# Nanobody variants against a bacterial HEPN domain-containing protein

Target, a bacterial HEPN domain-containing protein: MSQRIDKSWVVLRSIENSEHDRCVDLFRRPDGSFGFDEFRRDVEDAGLWTPVAYYSAAAYASDEAALTAAVKTVAWLAMALNPAGKAT

Starting nanobody, numbered sequentially along the chain: EVQLVESGGGLVQAGGSLRLSCVASGINARIGYMAWYRQPPGNERDWVATILGDLIFYADSVKGRFTVSRDNAKNTLYLQMNSLEPEDTATYYCWDFFREIWGQGTLVTVSS

Here is the predicted structure of the unmutated complex.
């Protein structure tokens, strides 16, 4: 398993795209701040997750604020969070 | 544990309006990422609308007729439904993304 975020951070939610080759982690840090980061993997390689960018440099006061920022930053995430059922 | 309770459903004539409420209650209850779904009789549950922070998304079938809003002080999500059509007849559910819980639903019947 790749070590995709700092061990001291708590992953609150992990959201994958429909192709399962990208994910976003939403997390809380020990200081009480929240963040997110985006990862990619090659599905054929059994999936070591590596960062796409270092969005985790930013800190947010709540999980909602972090997720809102993630949706504005990561283009596929709004569609992945749309709970329209399995077809979409 | 958080519970979601929908209310405001009922019988309304086509062209009419209803406002649905979804109240979140319990320890750490809040309305962060929430959605409205509906299940027409004999059909699968369909997405209606989603609110996340200042972002709101609507299904094409309701855009322009339905409006989502929230009152954070009351932990309440609203769905204002205008220009109702018989095809809007369904049980309406709210959904909490982070907690992965449904409400019990509220029935809306639109008569012609």
């Amino acid at each position: 398993m790749s070590q995709r975020i700092d061990k001291s951070w708590v992953v609150l939610r992990s959201i994958e795209n429909s192709e399962h080759d990208r994910c976003v982690d939403l997390f809380r840090r020990p200081d009480g701040s929240f963040g997110f980061d985006e990862f990619r993997r090659d599905v054929e390689d059994a999936g070591l997750w590596t960062p796409v960018a270092y969005y985790s440099a930013a800190a947010y006061a709540s999980d909602e604020a972090a997720l809102t920022a993630a949706v504005k930053t990561v283009a596929w995430l709004a569609m992945a969070l749309n709970p329209a059922g399995k077809a979409t | 544990e958080v519970q979601l309770v929908e209310s405001g459903g009922g019988l309304v004539q086509a062209g009419g309006s209803l406002r649905l409420s979804c109240v979140a209650s319990g320890i750490n209850a809040r309305i962060g990422y929430m959605a409205w779904y509906r299940q027409p009789p004999g059909n699968e549950r369909d997405w209606v609308a989603t609110i996340l922070g200042d972002l709101i998304f609507y299904a094409d079938s309701v855009k322009g007729r339905f409006t989502v809003s929230r009152d954070n002080a009351k932990n309440t999500l609203y769905l204002q439904m205008n220009s109702l059509e018989p095809e809007d007849t369904a049980t309406y559910y709210c959904w909490d993304f982070f907690r992965e819980i449904w409400g019990q639903g509220t029935l809306v019947t639109v008569s012609s």

All structures and binding effects described here are computed predictions, not measurements.

## A to V at position 35 and L to I at position 55

Each variant is built on and compared with the template, the best design so far, initially the starting nanobody. Its A35 in CDR1 has no persistent target contact, while L55 in CDR2 rests against target V71 and K72.

By the model's reckoning, this variant binds about as well as the template, which is retained. V35 grazes target N82, I55 adds target T68 to the leucine's contacts, and binder W102 reaches target A87. These additions apparently amount to little.

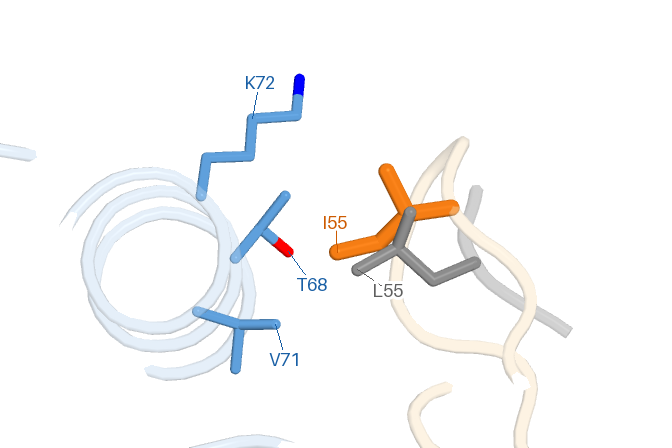
L to I at position 55 beside target T68, V71 and K72, with the old side chain gray, the new one orange and target residues blue. The close-ups each come from a single predicted structure, whose polar contacts are dashed; a bond that most other predictions lack is treated as absent in the text.

## F to Q at position 57

F57 in CDR2 lies against target A78. Its replacement is evaluated for its predicted effect on binding, and the call is neutral, leaving the template unchanged. Q57 cannot be placed reliably, so the contacts do not explain why a polar side chain is tolerated.

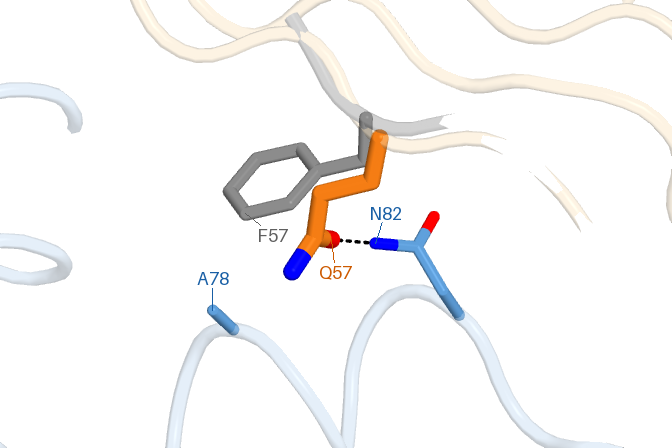
F to Q at position 57, with target A78 and N82.

## F to E at position 97

F97 in CDR3 contacts target R13, L67 and L81, and its backbone hydrogen-bonds to R13. As a result of the replacement, predicted affinity decreases, and F97 stays. The placement of E97 is uncertain. Although glutamate could in principle pair with arginine, a charge is probably ill suited to the neighboring target leucines.

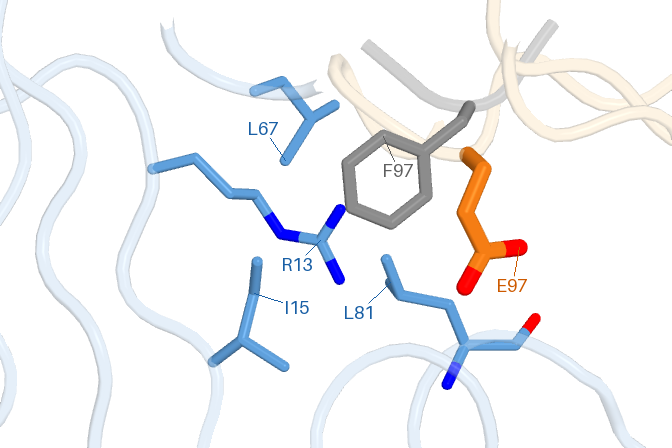
F to E at position 97, with target R13, I15, L67 and L81.

## Y to F at position 33 and F to L at position 97

Y33 in CDR1 contacts target L67 and L81 and hydrogen-bonds to the L81 backbone. F97 shares both leucines and also engages target R13.

The model rates this variant a stronger binder, and it becomes the template. The pose shifts: F33 lies along target helix residues E64, L67, T68 and V71, while L97 keeps the backbone bond to R13 and meets target P83. Binder T50 also reaches P83, and binder L52 trades target L67 for A78 and L81. Binder R30 loses its salt bridge to target E64, and binder L55 leaves target K72. Removing the tyrosine hydroxyl may free the ring to settle on the helix, but neither replacement can be credited alone.

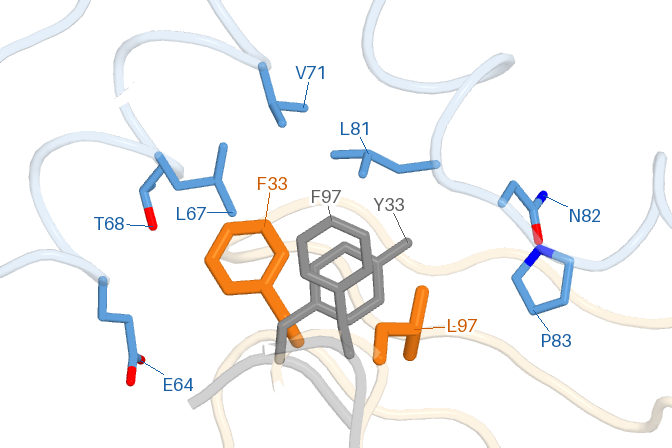
Y to F at position 33 and F to L at position 97, with target residues including E64, L67, T68, V71 and P83.

## N to G at position 28

N28 in CDR1 makes no lasting contact with the target. The computed effect of replacing it is neutral, and N28 is kept. G28 makes no lasting contact either, consistent with a position outside the interface.

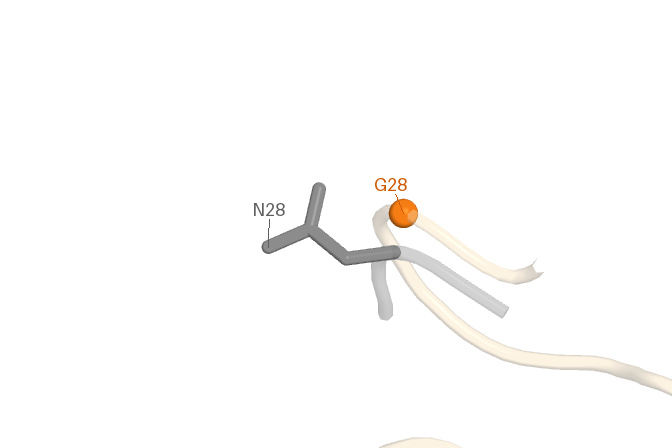
N to G at position 28, with no target residue near enough to be drawn.

## F to L at position 33 and T to I at position 50

F33 covers target E64, L67, T68 and V71. T50 in CDR2 hydrogen-bonds to target N82 and sits against N82 and P83.

With both replacements, predicted affinity falls sharply, and the template stands. Neither new residue has a well-defined placement. Leucine offers less flat surface than phenylalanine and isoleucine lacks threonine's hydroxyl, so either or both could be responsible.

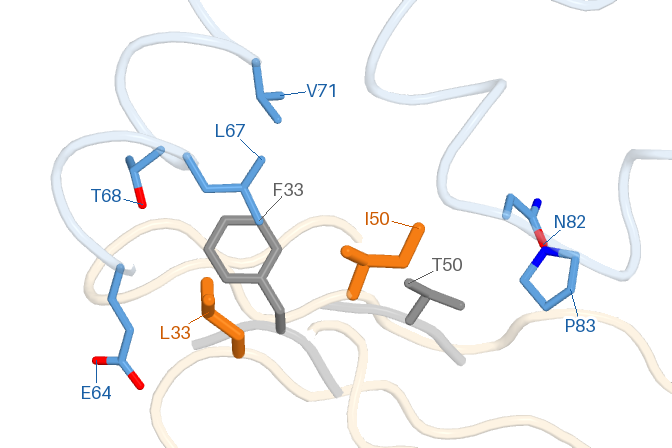
F to L at position 33 and T to I at position 50, with target E64, L67, T68, V71, N82 and P83.

## L to I at position 55

In the current template, L55 contacts target V71. By the model's reckoning, the isoleucine variant is the stronger binder, and I55 is carried forward.

I55 also contacts V71, while binder F98 loses target D63, so the contacts do not account for the gain. The same replacement was predicted to be neutral alongside V35 in the starting nanobody, suggesting that its value depends on the pose or the surrounding sequence.

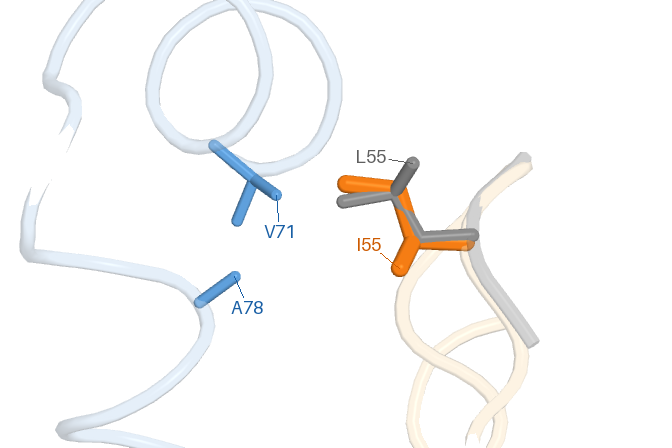
L to I at position 55, with target V71 and A78.

## T to Y at position 50

T50 fits against target N82 and P83, with a hydrogen bond to N82. The predicted effect of tyrosine is strongly unfavorable, and T50 remains.

No dependable placement emerges for Y50. Tyrosine has a hydroxyl, but carries it on a bulky ring far from the backbone. Together with the I50 variant, this suggests that the site suits a short polar side chain.

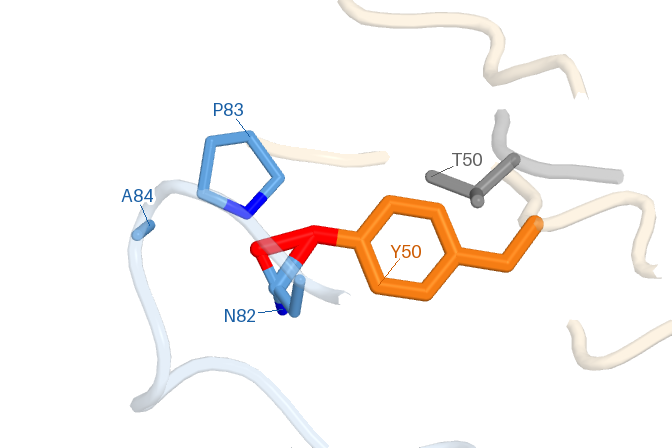
T to Y at position 50, with target N82, P83 and A84.

## R to N at position 30

R30 in CDR1 forms a salt bridge with target D63 and leans on target E64. As a result of the replacement, modelled affinity decreases, and the template is unchanged.

N30 only brushes E64, and the backbone of binder G32 loses its hydrogen bond to that residue. In this template, the shorter, uncharged side chain probably leaves the acidic patch less well matched.

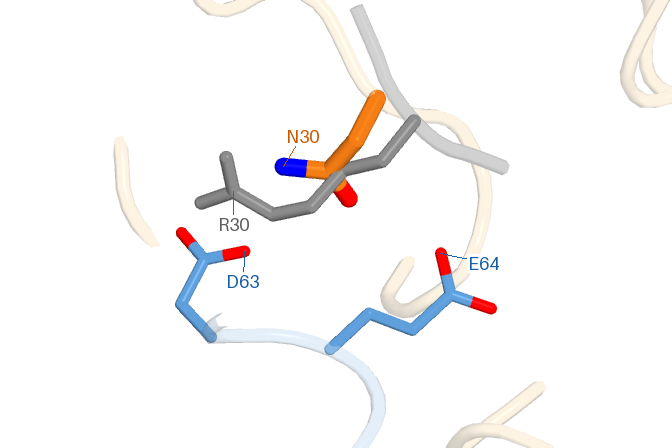
R to N at position 30, with target D63 and E64.

## R to N at position 30, G to A at position 53, I to T at position 56 and F to Y at position 98

R30 engages target D63 and E64. In CDR2, G53 lightly touches target T68 and I56 has no stable contact. F98 in CDR3 rests on target R13 and L26.

The model predicts stronger binding, and all these replacements enter the template. Y98 keeps R13 and L26, extends to target D63, E64 and L67, and hydrogen-bonds to D63. N30 hydrogen-bonds to E64, A53 skims target T68 and K72, and T56 still has no stable contact.

Elsewhere, binder R99 gains a salt bridge to E64 and binder I55 reaches target A78. Binder G32 and R70 lose their bonds to E64, and binder D54 no longer lies against K72. Y98 and R99 may take over the acidic patch, which would explain why R30 can now be spared, although no replacement is isolated as the cause.

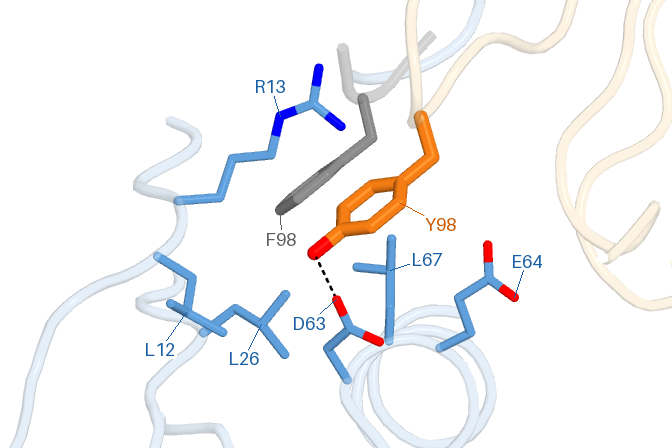
F to Y at position 98, with target L12, R13, L26, D63, E64 and L67.

## I to M at position 55, Y to K at position 98, R to Y at position 99 and E to L at position 100

I55 contacts target A78. In CDR3, Y98 spans target R13, L26, D63, E64 and L67, R99 pairs with E64, and E100 has no persistent partner. The computed call for the combination is neutral, and it is not adopted.

M55 grazes target V71 and A78, K98 retains only D63 and L67, Y99 hydrogen-bonds to D63, and L100 meets R13. Binder N30 moves its hydrogen bond from E64 to D63. Binder F33 gains target L81, binder A53 settles against target T68, and binder F57 loses target A78 and M79. Gains and losses plausibly cancel, with Y99 and L100 assuming parts of the role of Y98.

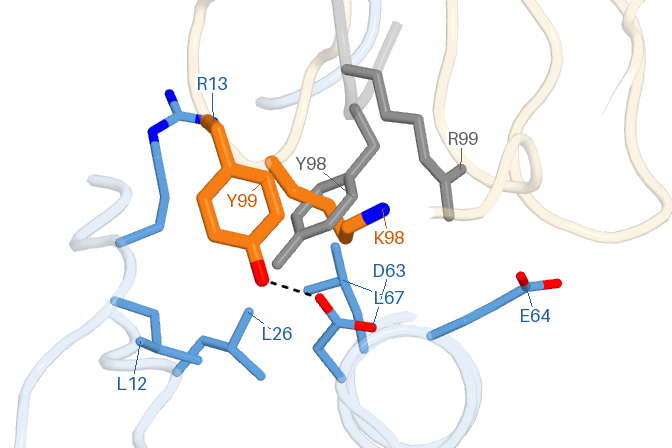
Y to K at position 98 and R to Y at position 99, with target L12, R13, L26, D63, E64 and L67.

## F to L at position 57

F57 now covers target A78, M79 and N82. With leucine, predicted affinity drops steeply, so F57 is kept.

L57 retains M79 and N82 but not A78, and binder L52 loses target L81. New contacts from binder W47 to N82 and binder A53 to target T68 do not appear to compensate. Glutamine was tolerated when F57 touched only A78, so the ring seems to matter specifically in the later arrangement, where it covers more surface.

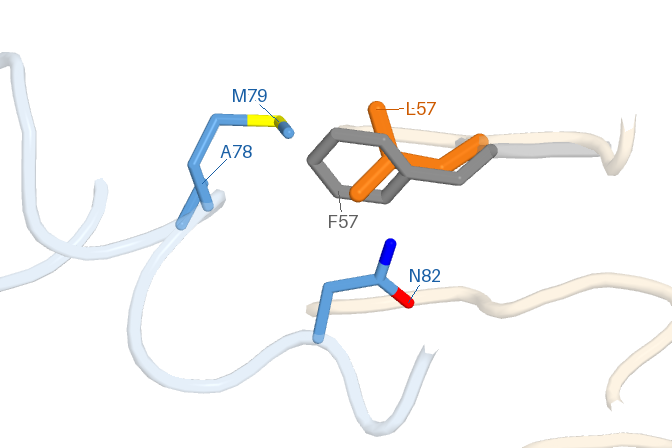
F to L at position 57, with target A78, M79 and N82.

## R to K at position 99

R99 forms a salt bridge with target E64. By the model's reckoning, the lysine variant binds more strongly, and it becomes the template. K99 makes the same salt bridge. Its smaller charged group may fit more easily, but the contacts show no difference to explain the gain.

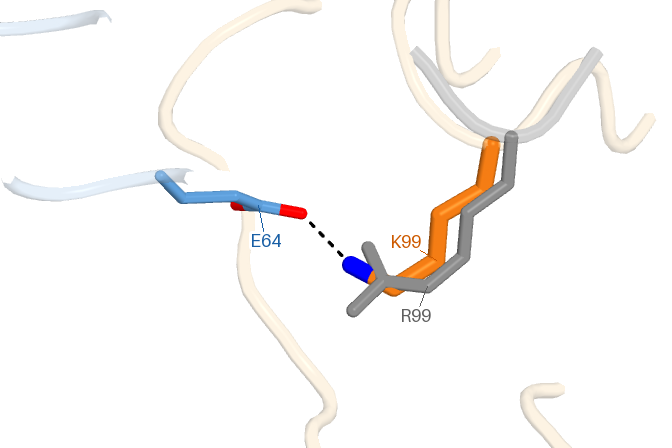
R to K at position 99, with target E64.

## N to H at position 30

N30 lies against target E64 in this template. The predicted effect of histidine is neutral, and N30 stays. H30 makes the same contact, so its ring appears to add nothing useful.

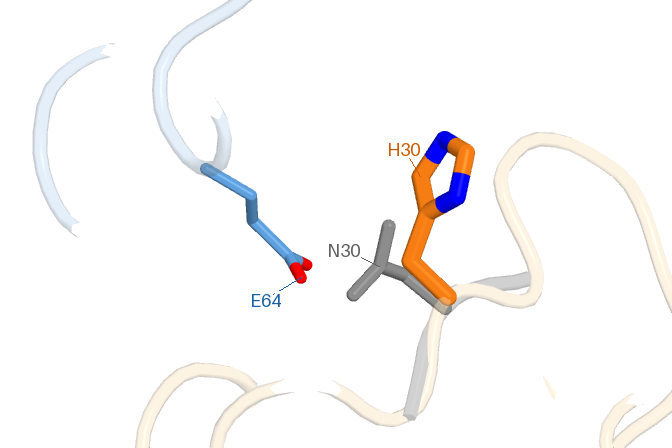
N to H at position 30, with target E64.

## F to Y at position 33, I to L at position 55, Y to F at position 98 and K to E at position 99

F33 contacts target E64, L67 and T68, and I55 contacts target A78. Y98 covers target R13, L26, D63, E64 and L67, hydrogen-bonding to D63 and, through its backbone, to R13. K99 pairs with E64.

As a result of these replacements, computed affinity decreases greatly, and none is kept. None of the new residues can be positioned with confidence. E99 could repel E64, and F98 lacks the hydroxyl available to D63. The other replacements also undo parts of earlier gains, so the loss cannot be assigned to one position.

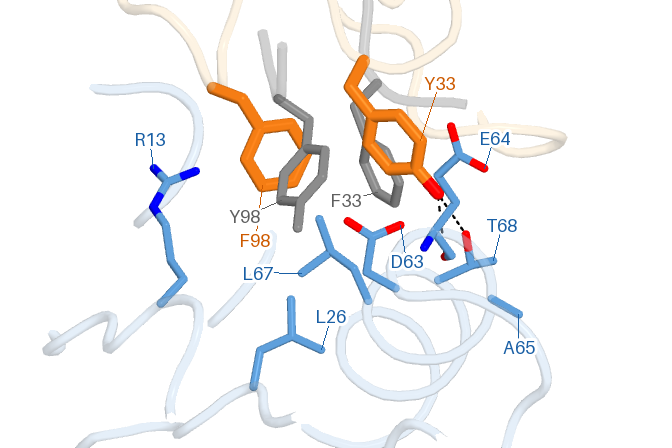
Y to F at position 98 and F to Y at position 33, with target residues including R13, L26, D63, E64, L67 and T68.

## N to F at position 30

N30 contacts only target E64. The model rates the phenylalanine variant about equal to the template, which is retained. F30 also rests against E64. With asparagine, histidine and phenylalanine performing alike, position 30 appears permissive once Y98 and K99 engage the acidic patch.

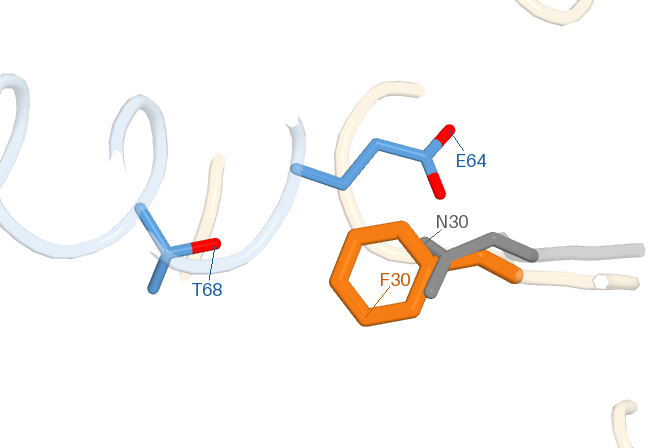
N to F at position 30, with target E64 and T68.

## F to T at position 33

F33 lies across target E64, L67 and T68. The predicted call for threonine is strongly unfavorable, and F33 remains. T33 reaches only L67 and is probably too small to cover this helix face, an interpretation consistent with the earlier L33 variant.

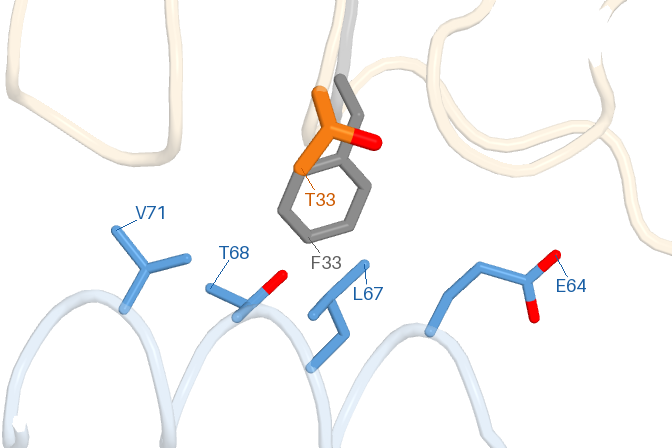
F to T at position 33, with target E64, L67, T68 and V71.

## Final design and target preferences

The best design overall is the template established by R to K at position 99: EVQLVESGGGLVQAGGSLRLSCVASGINANIGFMAWYRQPPGNERDWVATILADITFYADSVKGRFTVSRDNAKNTLYLQMNSLEPEDTATYYCWDLYKEIWGQGTLVTVSS

It carries N30, F33, A53, I55, T56, L97, Y98 and K99. It is predicted to bind far better than the starting nanobody, with moderate confidence in the modelled interface.

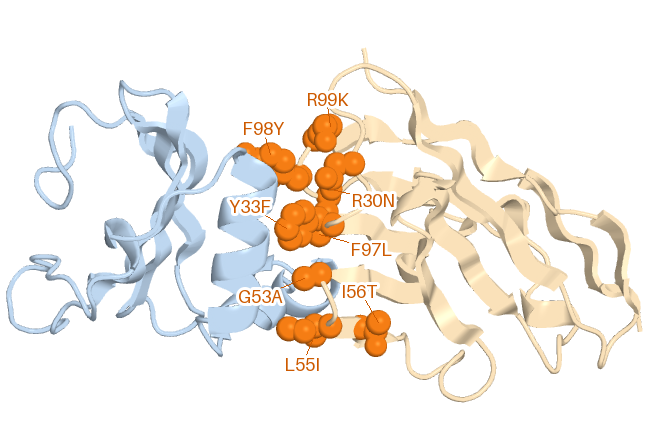
The final complex, with the target pale blue, the binder pale orange and side chains that differ from the start as orange spheres.

The predictions favor phenylalanine at binder position 33, over target E64, L67 and T68, and at position 57, over target A78, M79 and N82. Aliphatic side chains accompany these rings: L52 against target A78 and L81, I55 against A78, and L97 against target P83. A short polar residue, T50, suits target N82. Binder W47 meets target A84 and binder D54 pairs with target K72, though neither is varied here.

Around target D63 and E64, the predictions favor a hydrogen-bond donor and a positive charge. Y98 supplies the first while reaching target R13, L26 and L67, and K99 supplies the second, although another CDR3 arrangement is computed to match the earlier Y98 and R99 pair. Position 30 tolerates varied side chains once this patch is engaged.

The predictions disfavor smaller side chains at positions 33 and 57 in the later pose, bulk at position 50 and glutamate at position 97. Additional negative charge near target E64, which already lies close to binder D96, is also likely to be unfavorable.